# Sculpting a nanobody against dephospho-CoA kinase

The target was dephospho-CoA kinase from Chlamydiota.

Target sequence: MGGVLALKKIAVTGGLASGKTTVCSYLKELGAYVVSADEIVHRLLSPETEVGKKVVAYLGLNHLKRGKIDRKEIAELVFPDIEKLKGLEKLIHPAVLSEIERAYNRIKNQKEYSFFLAEIPLLYELGWESFFDEVITVVAQDALCKERYQKMAAKGREDFEKRMARQMTLKEKKKRGGICIENDGTLEQLKQKILEILFKLR

Starting nanobody (numbered sequentially, not by an antibody scheme): QVQLQESGGGLVQAGGSLRLSCAASGNKLPMSLVGWYRQAPGKEREFVAAISGAKASDYADSVKGRFTISRDNAKNTVYLQMNSLKPEDTAVYYCASSGKRYWGQGTQVTVSS

In silico complex, binder last:
């Protein structure tokens, strides 16, 4: 019998420098409506938003009220201070999830999309996996991820290890029952793996 | 009121061929990824083949080399060419859009020995 099913919700997650954004870009070509948690955070961190005002007050950024919240300055303030980072996350994360839910509800009845996709680096750490029908975890060999991260961050090996310590290991993420895509090869190999997954989704 | 419509099923002798079509009716339907599935009596529905808008394709192992999926983007239609048919291929064949959001009503394929 012919029919229409609800718009499927898919999350994409993965470790530092695993290639999540590349996977999401190709999925967009294949019919996804894509939202990015990082882009939502950047938009929410404005002095004009309710969350941005709370962040300014929380971090004491009054000397920066002349227009823009500098995300690099926020990072410099919070990454050495774990308690400030945790407080910042408690202000931001509920608003990010709300924005993802609002985006889904806005587009769920539009016929041009085959599925809804959210790029969420900290999906499992935040416990948001139950919102989604499927989870795709993008992985690459630790050595490749470390090399890519060090080039992007212009930082040493110790910084990479500190950031990895705050995320679940690859082994832990695999135990959560999601779908894994290994990004250890060429772009074309990655695209083929994505197609194989999408062809066989239930 | 978007619908997928399968056609081209029928009765054929083993070793024969059929070509199935999957067309979208109504307003624009995204055909960026379309799959064929089949369900034999008393069995669970299984994946057969799929094709993207860029014509990347994949097949179930049981049909590789015998079935070919293709598409005509101008007609918004996907085809499944089924050659060297076996009695085991007897099933109702369904097409579905990416994410299995839209399904056709199915077309019967019966392969006699």
């Amino acid at each position: 019998m012919g029919g229409v099913l609800a718009l499927k919700k898919i999350a994409v997650t993965g470790g530092l420098a695993s290639g999540k954004t590349t996977v999401c870009s190709y999925l967009k070509e294949l019919g996804a409506y894509v939202v990015s948690a990082d882009e939502i955070v950047h938009r929410l961190l404005s002095p004009e938003t309710e969350v941005g005002k709370k962040v300014v007050a929380y971090l004491g950024l009054n000397h920066l009220k002349r227009g823009k919240i500098d995300r690099k300055e926020i990072a410099e303030l919070v990454f050495p201070d774990i308690e400030k980072l945790k407080g910042l996350e408690k202000l931001i994360h509920p608003a990010v999830l709300s924005e993802i839910e609002r985006a889904y509800n806005r587009i769920k009845n539009q016929k041009e999309y085959s599925f809804f996709l959210a790029e969420i680096p900290l999906l499992y750490e935040l416990g948001w996996e139950s919102f989604f029908d499927e989870v795709i975890t993008v992985v690459a060999q630790d050595a490749l991820c470390k090399e890519r991260y060090q080039k992007m961050a212009a930082k040493g090996r110790e910084d990479f290890e500190k950031r990895m310590a705050r995320q679940m290991t690859l082994k832990e993420k695999k135990k959560r029952g999601g779908i894994c895509i290994e990004n250890d090869g060429t772009l074309e190999q990655l695209k083929q793996k994505i197609l194989e997954i999408l062809f066989k989704l239930r | 009121q978007v619908q997928l419509q399968e056609s081209g099923g029928g009765l054929v002798q083993a070793g024969g061929s059929l070509r199935l079509s999957c067309a979208a009716s109504g307003n624009k339907l995204p055909m960026s990824l379309v799959g064929w599935y089949r369900q034999a009596p008393g069995k669970e529905r299984e994946f057969v083949a799929a094709i993207s808008g860029a014509k990347a394709s994949d097949y179930a192992d049981s049909v590789k080399g015998r079935f070919t999926i293709s598409r005509d983007n101008a007609k918004n239609t996907v085809y499944l060419q089924m050659n060297s048919l076996k009695p085991e291929d007897t099933a109702v064949y369904y097409c579905a859009s990416s994410g299995k959001r839209y399904w056709g009503q199915g077309t019967q394929v019966t392969v006699s020995s």

Every structure and effect on binding described here came from computation, not from measurement.

## Round 1: S98D

The binder's S98, in CDR3, grazed the target's L30, S114 and F115. Replacing it with aspartate was computed to be unfavorable, and the starting design stayed. The variant had no reliable pose, but a negative charge may have been costly beside leucine and phenylalanine.

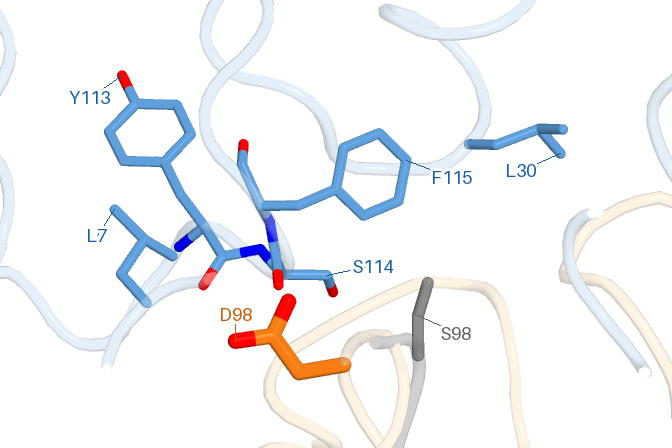
S98D laid onto the earlier pose near target L30, S114 and F115, with the old side chain gray, the new one orange and target residues blue. These views use one predicted model apiece and draw its polar contacts as dashes; the text follows the consensus of the predictions, so the two can differ.

## Round 2: L33M

In CDR1, the binder's L33 rested against target L198 and F199. Methionine here was computed to be unfavorable and was dropped. Both side chains are hydrophobic and similar in size, and without a dependable pose the cause remained unclear.

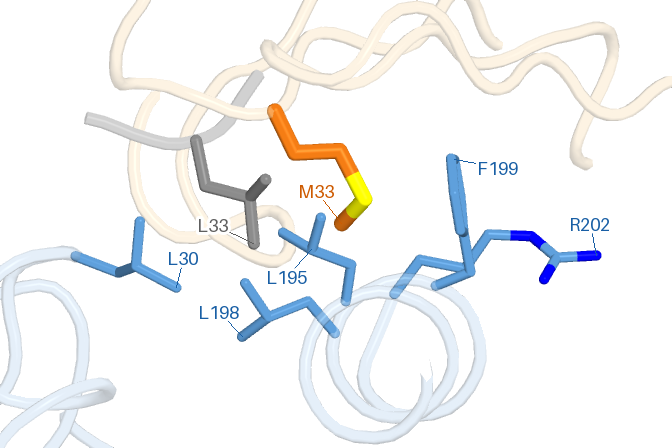
L33M with target L30, L195, L198 and F199.

## Round 3: P30I

The binder's P30, also in CDR1, lay against target K111 and E112. The change to isoleucine was computed to be favorable and was carried forward. I30 only brushed target K111 and S114, so new contacts did not explain the gain. Removing proline's backbone constraint may have let the loop settle more comfortably.

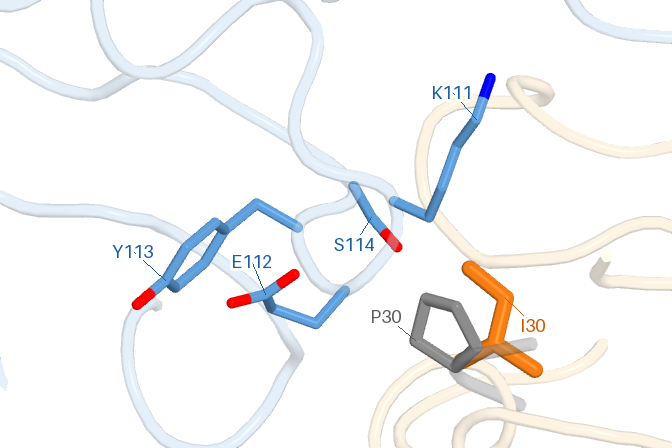
P30I beside target K111, E112 and S114.

## Round 4: L33M

Methionine was tried again with I30 in place, where the binder's L33 leaned on target L195 and L198. Against the best design so far, this was computed to be strongly unfavorable, so leucine stayed. No trustworthy pose emerged. Methionine's flexibility might have been a liability in this particular setting.

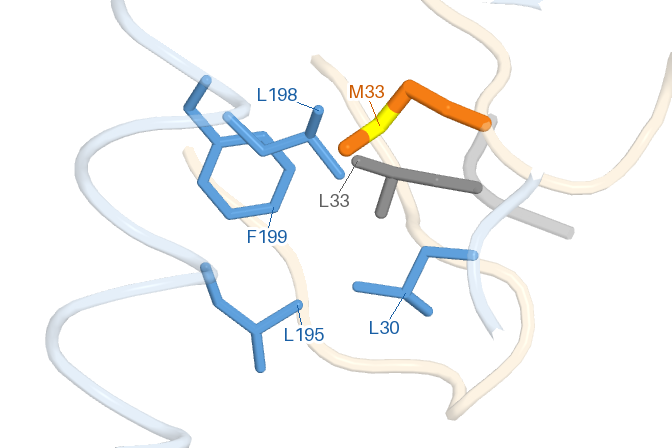
L33M among target L30, L195, L198 and F199.

## Round 5: S57T

The binder's S57, in CDR2, made glancing contact with target Q192 and L195. Threonine, which keeps the hydroxyl and adds a methyl group, was computed to be unfavorable and was discarded. The complex could not be modelled with confidence, though branching next to the backbone may have suited this spot poorly.

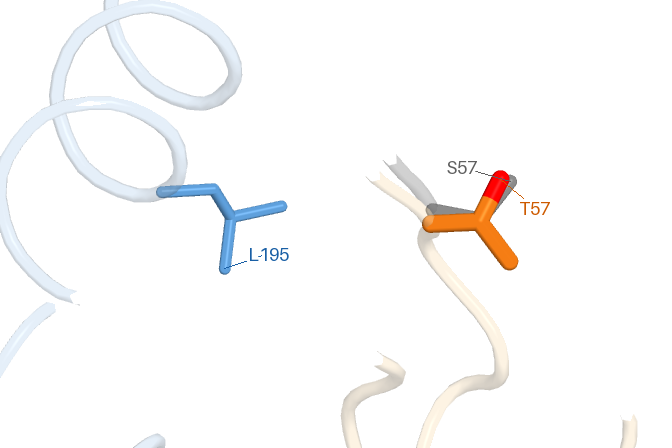
S57T near target L195.

## Round 6: S32Y

This change put tyrosine in place of the binder's S32, a CDR1 residue nestled against target L30. It was computed to be highly unfavorable, and serine remained. The variant's placement was uncertain, but an aromatic ring was plausibly too bulky for a position so close to the target.

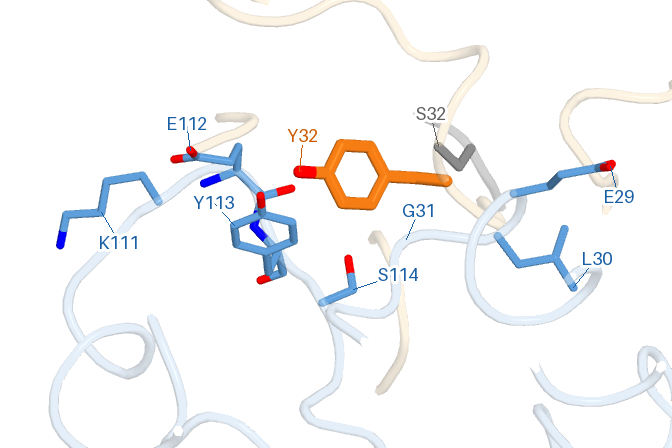
S32Y laid onto the earlier pose near target E29, L30 and G31.

## Round 7: K100I

In CDR3, the binder's K100 hydrogen-bonded to the backbone of target L201. Isoleucine was computed to be very unfavorable and was not kept. There was no credible pose to inspect. Isoleucine lacks lysine's reach and charged amino group, so losing that polar link was a likely cause.

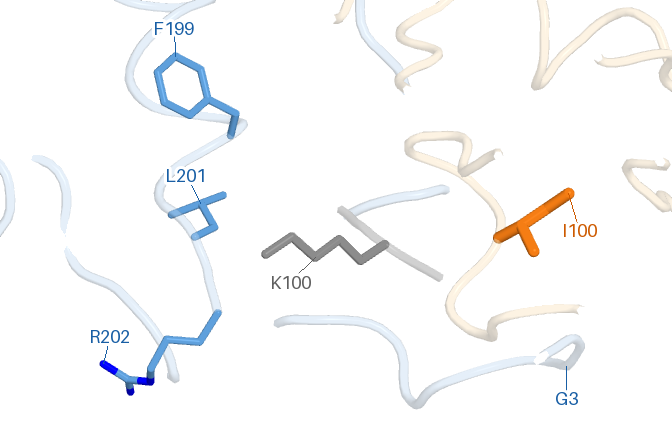
K100I laid onto the earlier pose beside target F199, L201 and R202.

## Round 8: R101I

The binder's R101, next along CDR3, hydrogen-bonded to the backbone of target K108, Q110 and Y113. It also lay against target L7 and S114 and formed a main-chain hydrogen bond with target L5. Swapping it for isoleucine was computed to be strongly unfavorable, so arginine stayed.

No convincing pose resulted. Arginine's guanidinium group can donate hydrogen bonds to several backbone carbonyls at once, a role that a hydrocarbon side chain presumably could not fill.

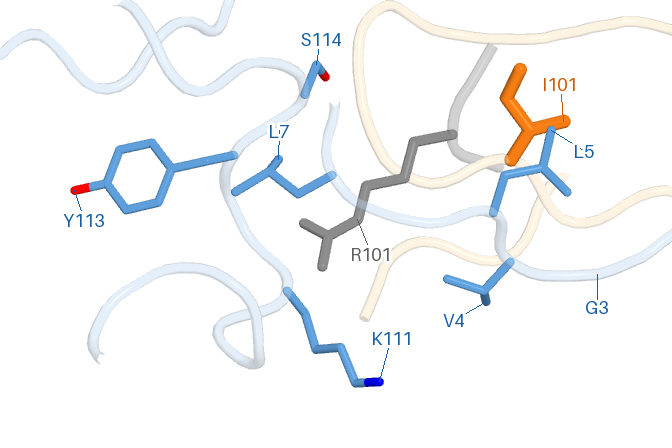
R101I laid onto the earlier pose near target L5, L7, Y113 and S114.

## Round 9: G99W

The binder's G99, in CDR3, skimmed target K8, S114 and F115. Introducing tryptophan was computed to be unfavorable, leaving the best design so far unchanged. The variant could not be placed reliably. The loop may have needed glycine's small size or its backbone freedom.

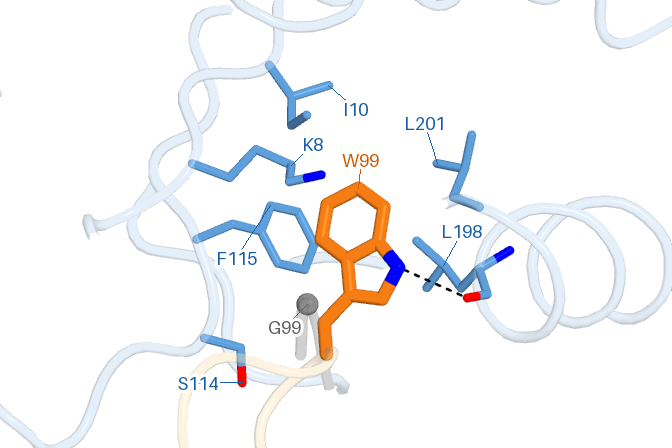
G99W with target K8, S114, F115 and L198.

## Round 10: N27I

In CDR1, the binder's N27 sat against target E112. A change to isoleucine was computed to be unfavorable and was set aside. With the pose in doubt, one tentative explanation was that neutral, polar asparagine suited this charged surface better.

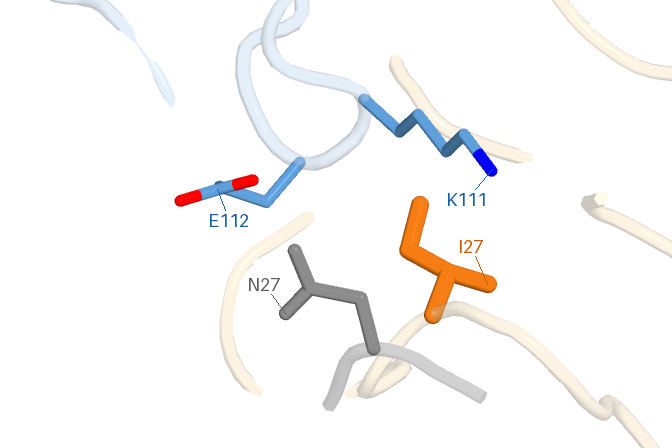
N27I beside target K111 and E112.

## Round 11: S52A

The binder's S52, in CDR2, lightly touched target L30. Trimming it to alanine was computed to be favorable, and A52 joined I30 in the best design so far.

A52 fitted against target L30 and L195, suggesting that these leucines preferred a methyl group to a hydroxyl. Other contacts shifted too. The binder's L33 traded target L195 for F115, and binder V2 and S98 gained packing on target K111 and S114, respectively. Hydrogen bonds from binder S98 to target L30 and from binder R101 to target L5 disappeared.

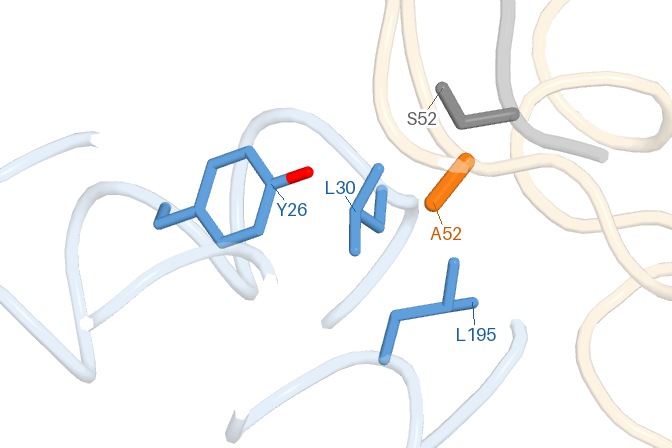
S52A with target Y26, L30 and L195.

## Round 12: G99A

The binder's G99, now just brushing target S114, F115 and F199, was changed to alanine. This was computed to be unfavorable, and glycine was retained.

A99 packed against target F115, and the binder regained backbone hydrogen bonds to target L5 and L30. However, binder L33 lost its contact with F115, while binder Y37 and K100 stopped packing on target F199. Even a methyl group apparently disturbed its neighbors, consistent with the tryptophan result.

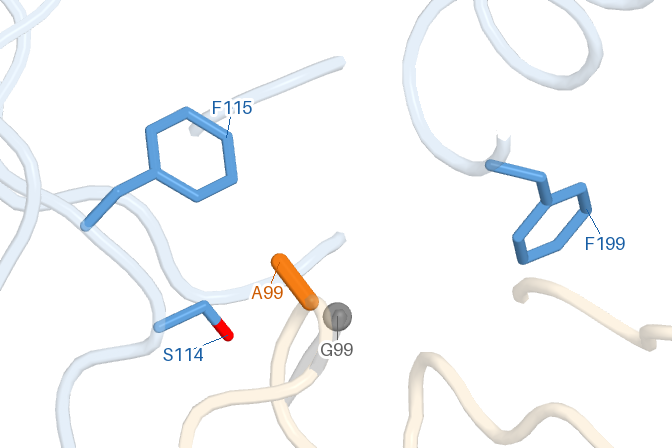
G99A near target S114, F115 and F199.

## Round 13: N27R

By now the binder's N27 made only faint contact with target E112. Arginine in its place was computed to be sharply unfavorable and was rejected.

R27 found no lasting partner, despite the nearby glutamate, and the binder shifted. Its Y37 and F47 lost their packing on target F199, which met binder A52 and D58 instead, and A52 left target L30. That rearrangement probably accounted for the loss, though the contacts did not reveal its trigger.

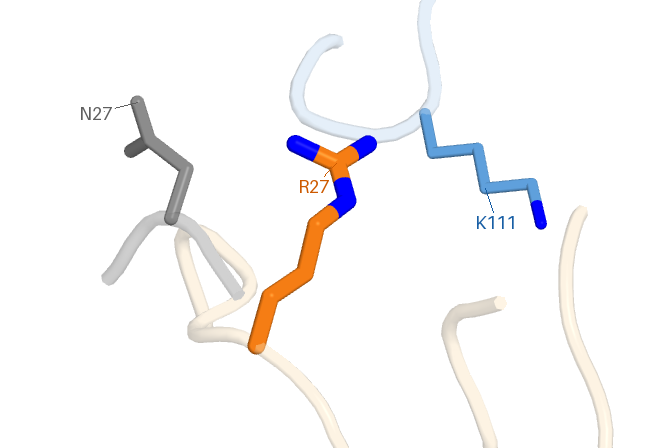
N27R near target K111, with the old binder laid onto the new pose.

## Round 14: A56T

The binder's A56, in CDR2, was barely within reach of target Y26, Q192 and L195. Threonine was computed to be favorable and was carried forward with I30 and A52.

T56 settled against K191, Q192 and L195 on a target helix, and binder S32 recovered its hydrogen bond to the backbone of target L30. A slightly larger, partly polar side chain likely filled spare room on this mixed polar and hydrophobic surface.

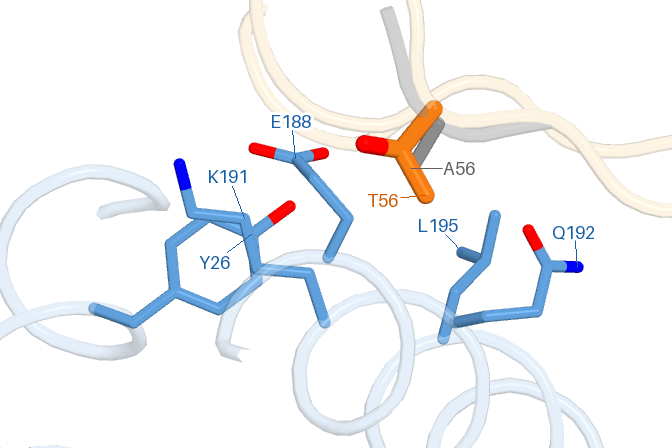
A56T with target Y26, K191, Q192 and L195.

## Round 15: S98N

The binder's S98 now rested on target S114. Changing it to asparagine was computed to be roughly neutral, so serine stayed.

N98 kept that packing and hydrogen-bonded to target S114 and the backbone of target E112. Meanwhile, binder L29 lost contact with target G31, and binder S32 lost its hydrogen bond to target L30. These effects may have cancelled. Aspartate's earlier result hinted that charge mattered more than size here, although the surrounding design differed.

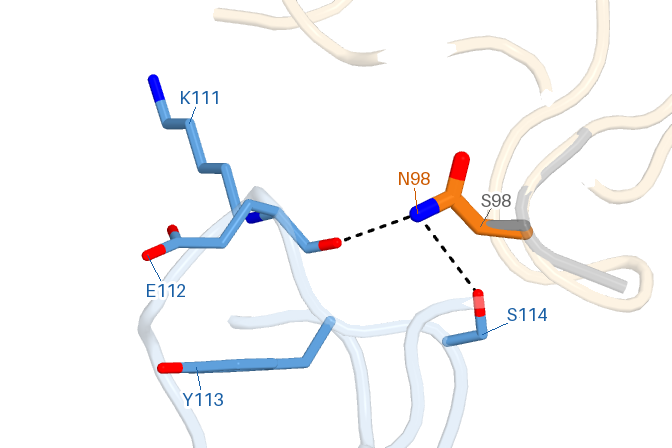
S98N beside target E112, Y113 and S114.

## Round 16: L33M

The binder's L33, now contacting target L30, F115, L198 and F199, was again changed to methionine. This time the effect was computed to be about neutral, and leucine was kept.

M33 retained all those partners except F115. Binder F47 and D58 reached target K200, the latter through a salt bridge. In exchange, D58 left target L195, and binder S32 and K100 lost their hydrogen bonds to the target backbone. Methionine's cost therefore seemed to depend on the surrounding design.

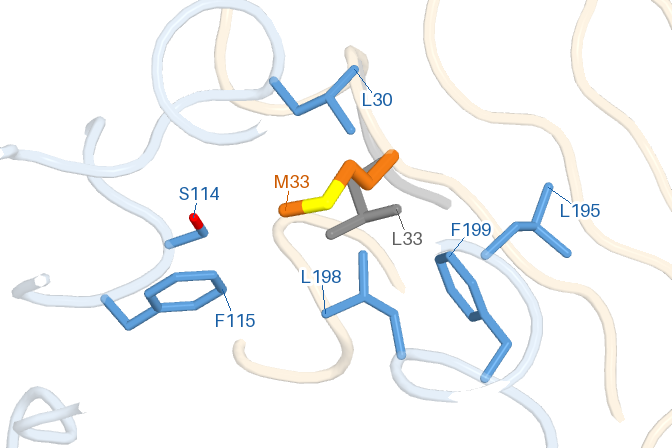
L33M amid target L30, F115, L198 and F199.

## The final design and what the target wants

The best design overall combined P30I, S52A and A56T. Its predicted binding was far more favorable than that of the start, with moderate confidence in the modelled interface.

Final sequence: QVQLQESGGGLVQAGGSLRLSCAASGNKLIMSLVGWYRQAPGKEREFVAAIAGAKTSDYADSVKGRFTISRDNAKNTVYLQMNSLKPEDTAVYYCASSGKRYWGQGTQVTVSS

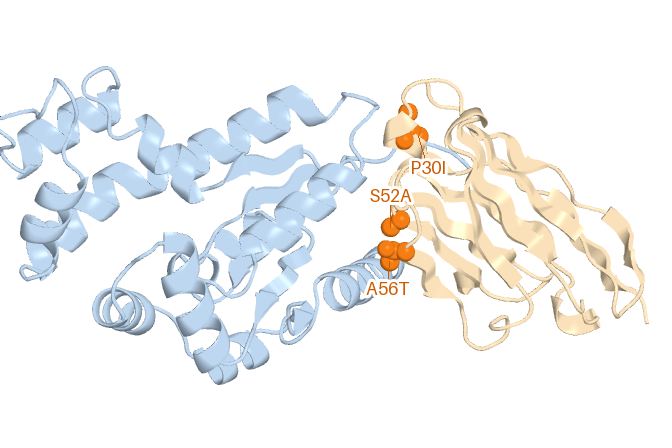
The final complex, with the target pale blue, the binder pale orange and the changed side chains as orange spheres.

The predictions favor hydrophobic coverage of the target's L30, F115, L195, L198 and F199. The binder supplied it through leucine at 33 and alanine at 52, while its untested Y37, F47 and A50 gathered around F199. Threonine at binder position 56 extended the packing along the target helix, and isoleucine was preferred to proline at binder position 30.

They also favor long, basic hydrogen-bond donors in CDR3: K100 for the backbone of target L201, and R101 for that of target K108, Q110 and Y113. Elsewhere on the binder, they favor serine at 32 and 57, glycine at 99, asparagine at 27 and an uncharged polar residue at 98.

On the binder, the predictions argue against bulk at 32, added side chains at 99, aspartate at 98, threonine at 57, arginine at 27, and isoleucine at 27, 100 or 101. Methionine at 33 was at best a computed tie with leucine.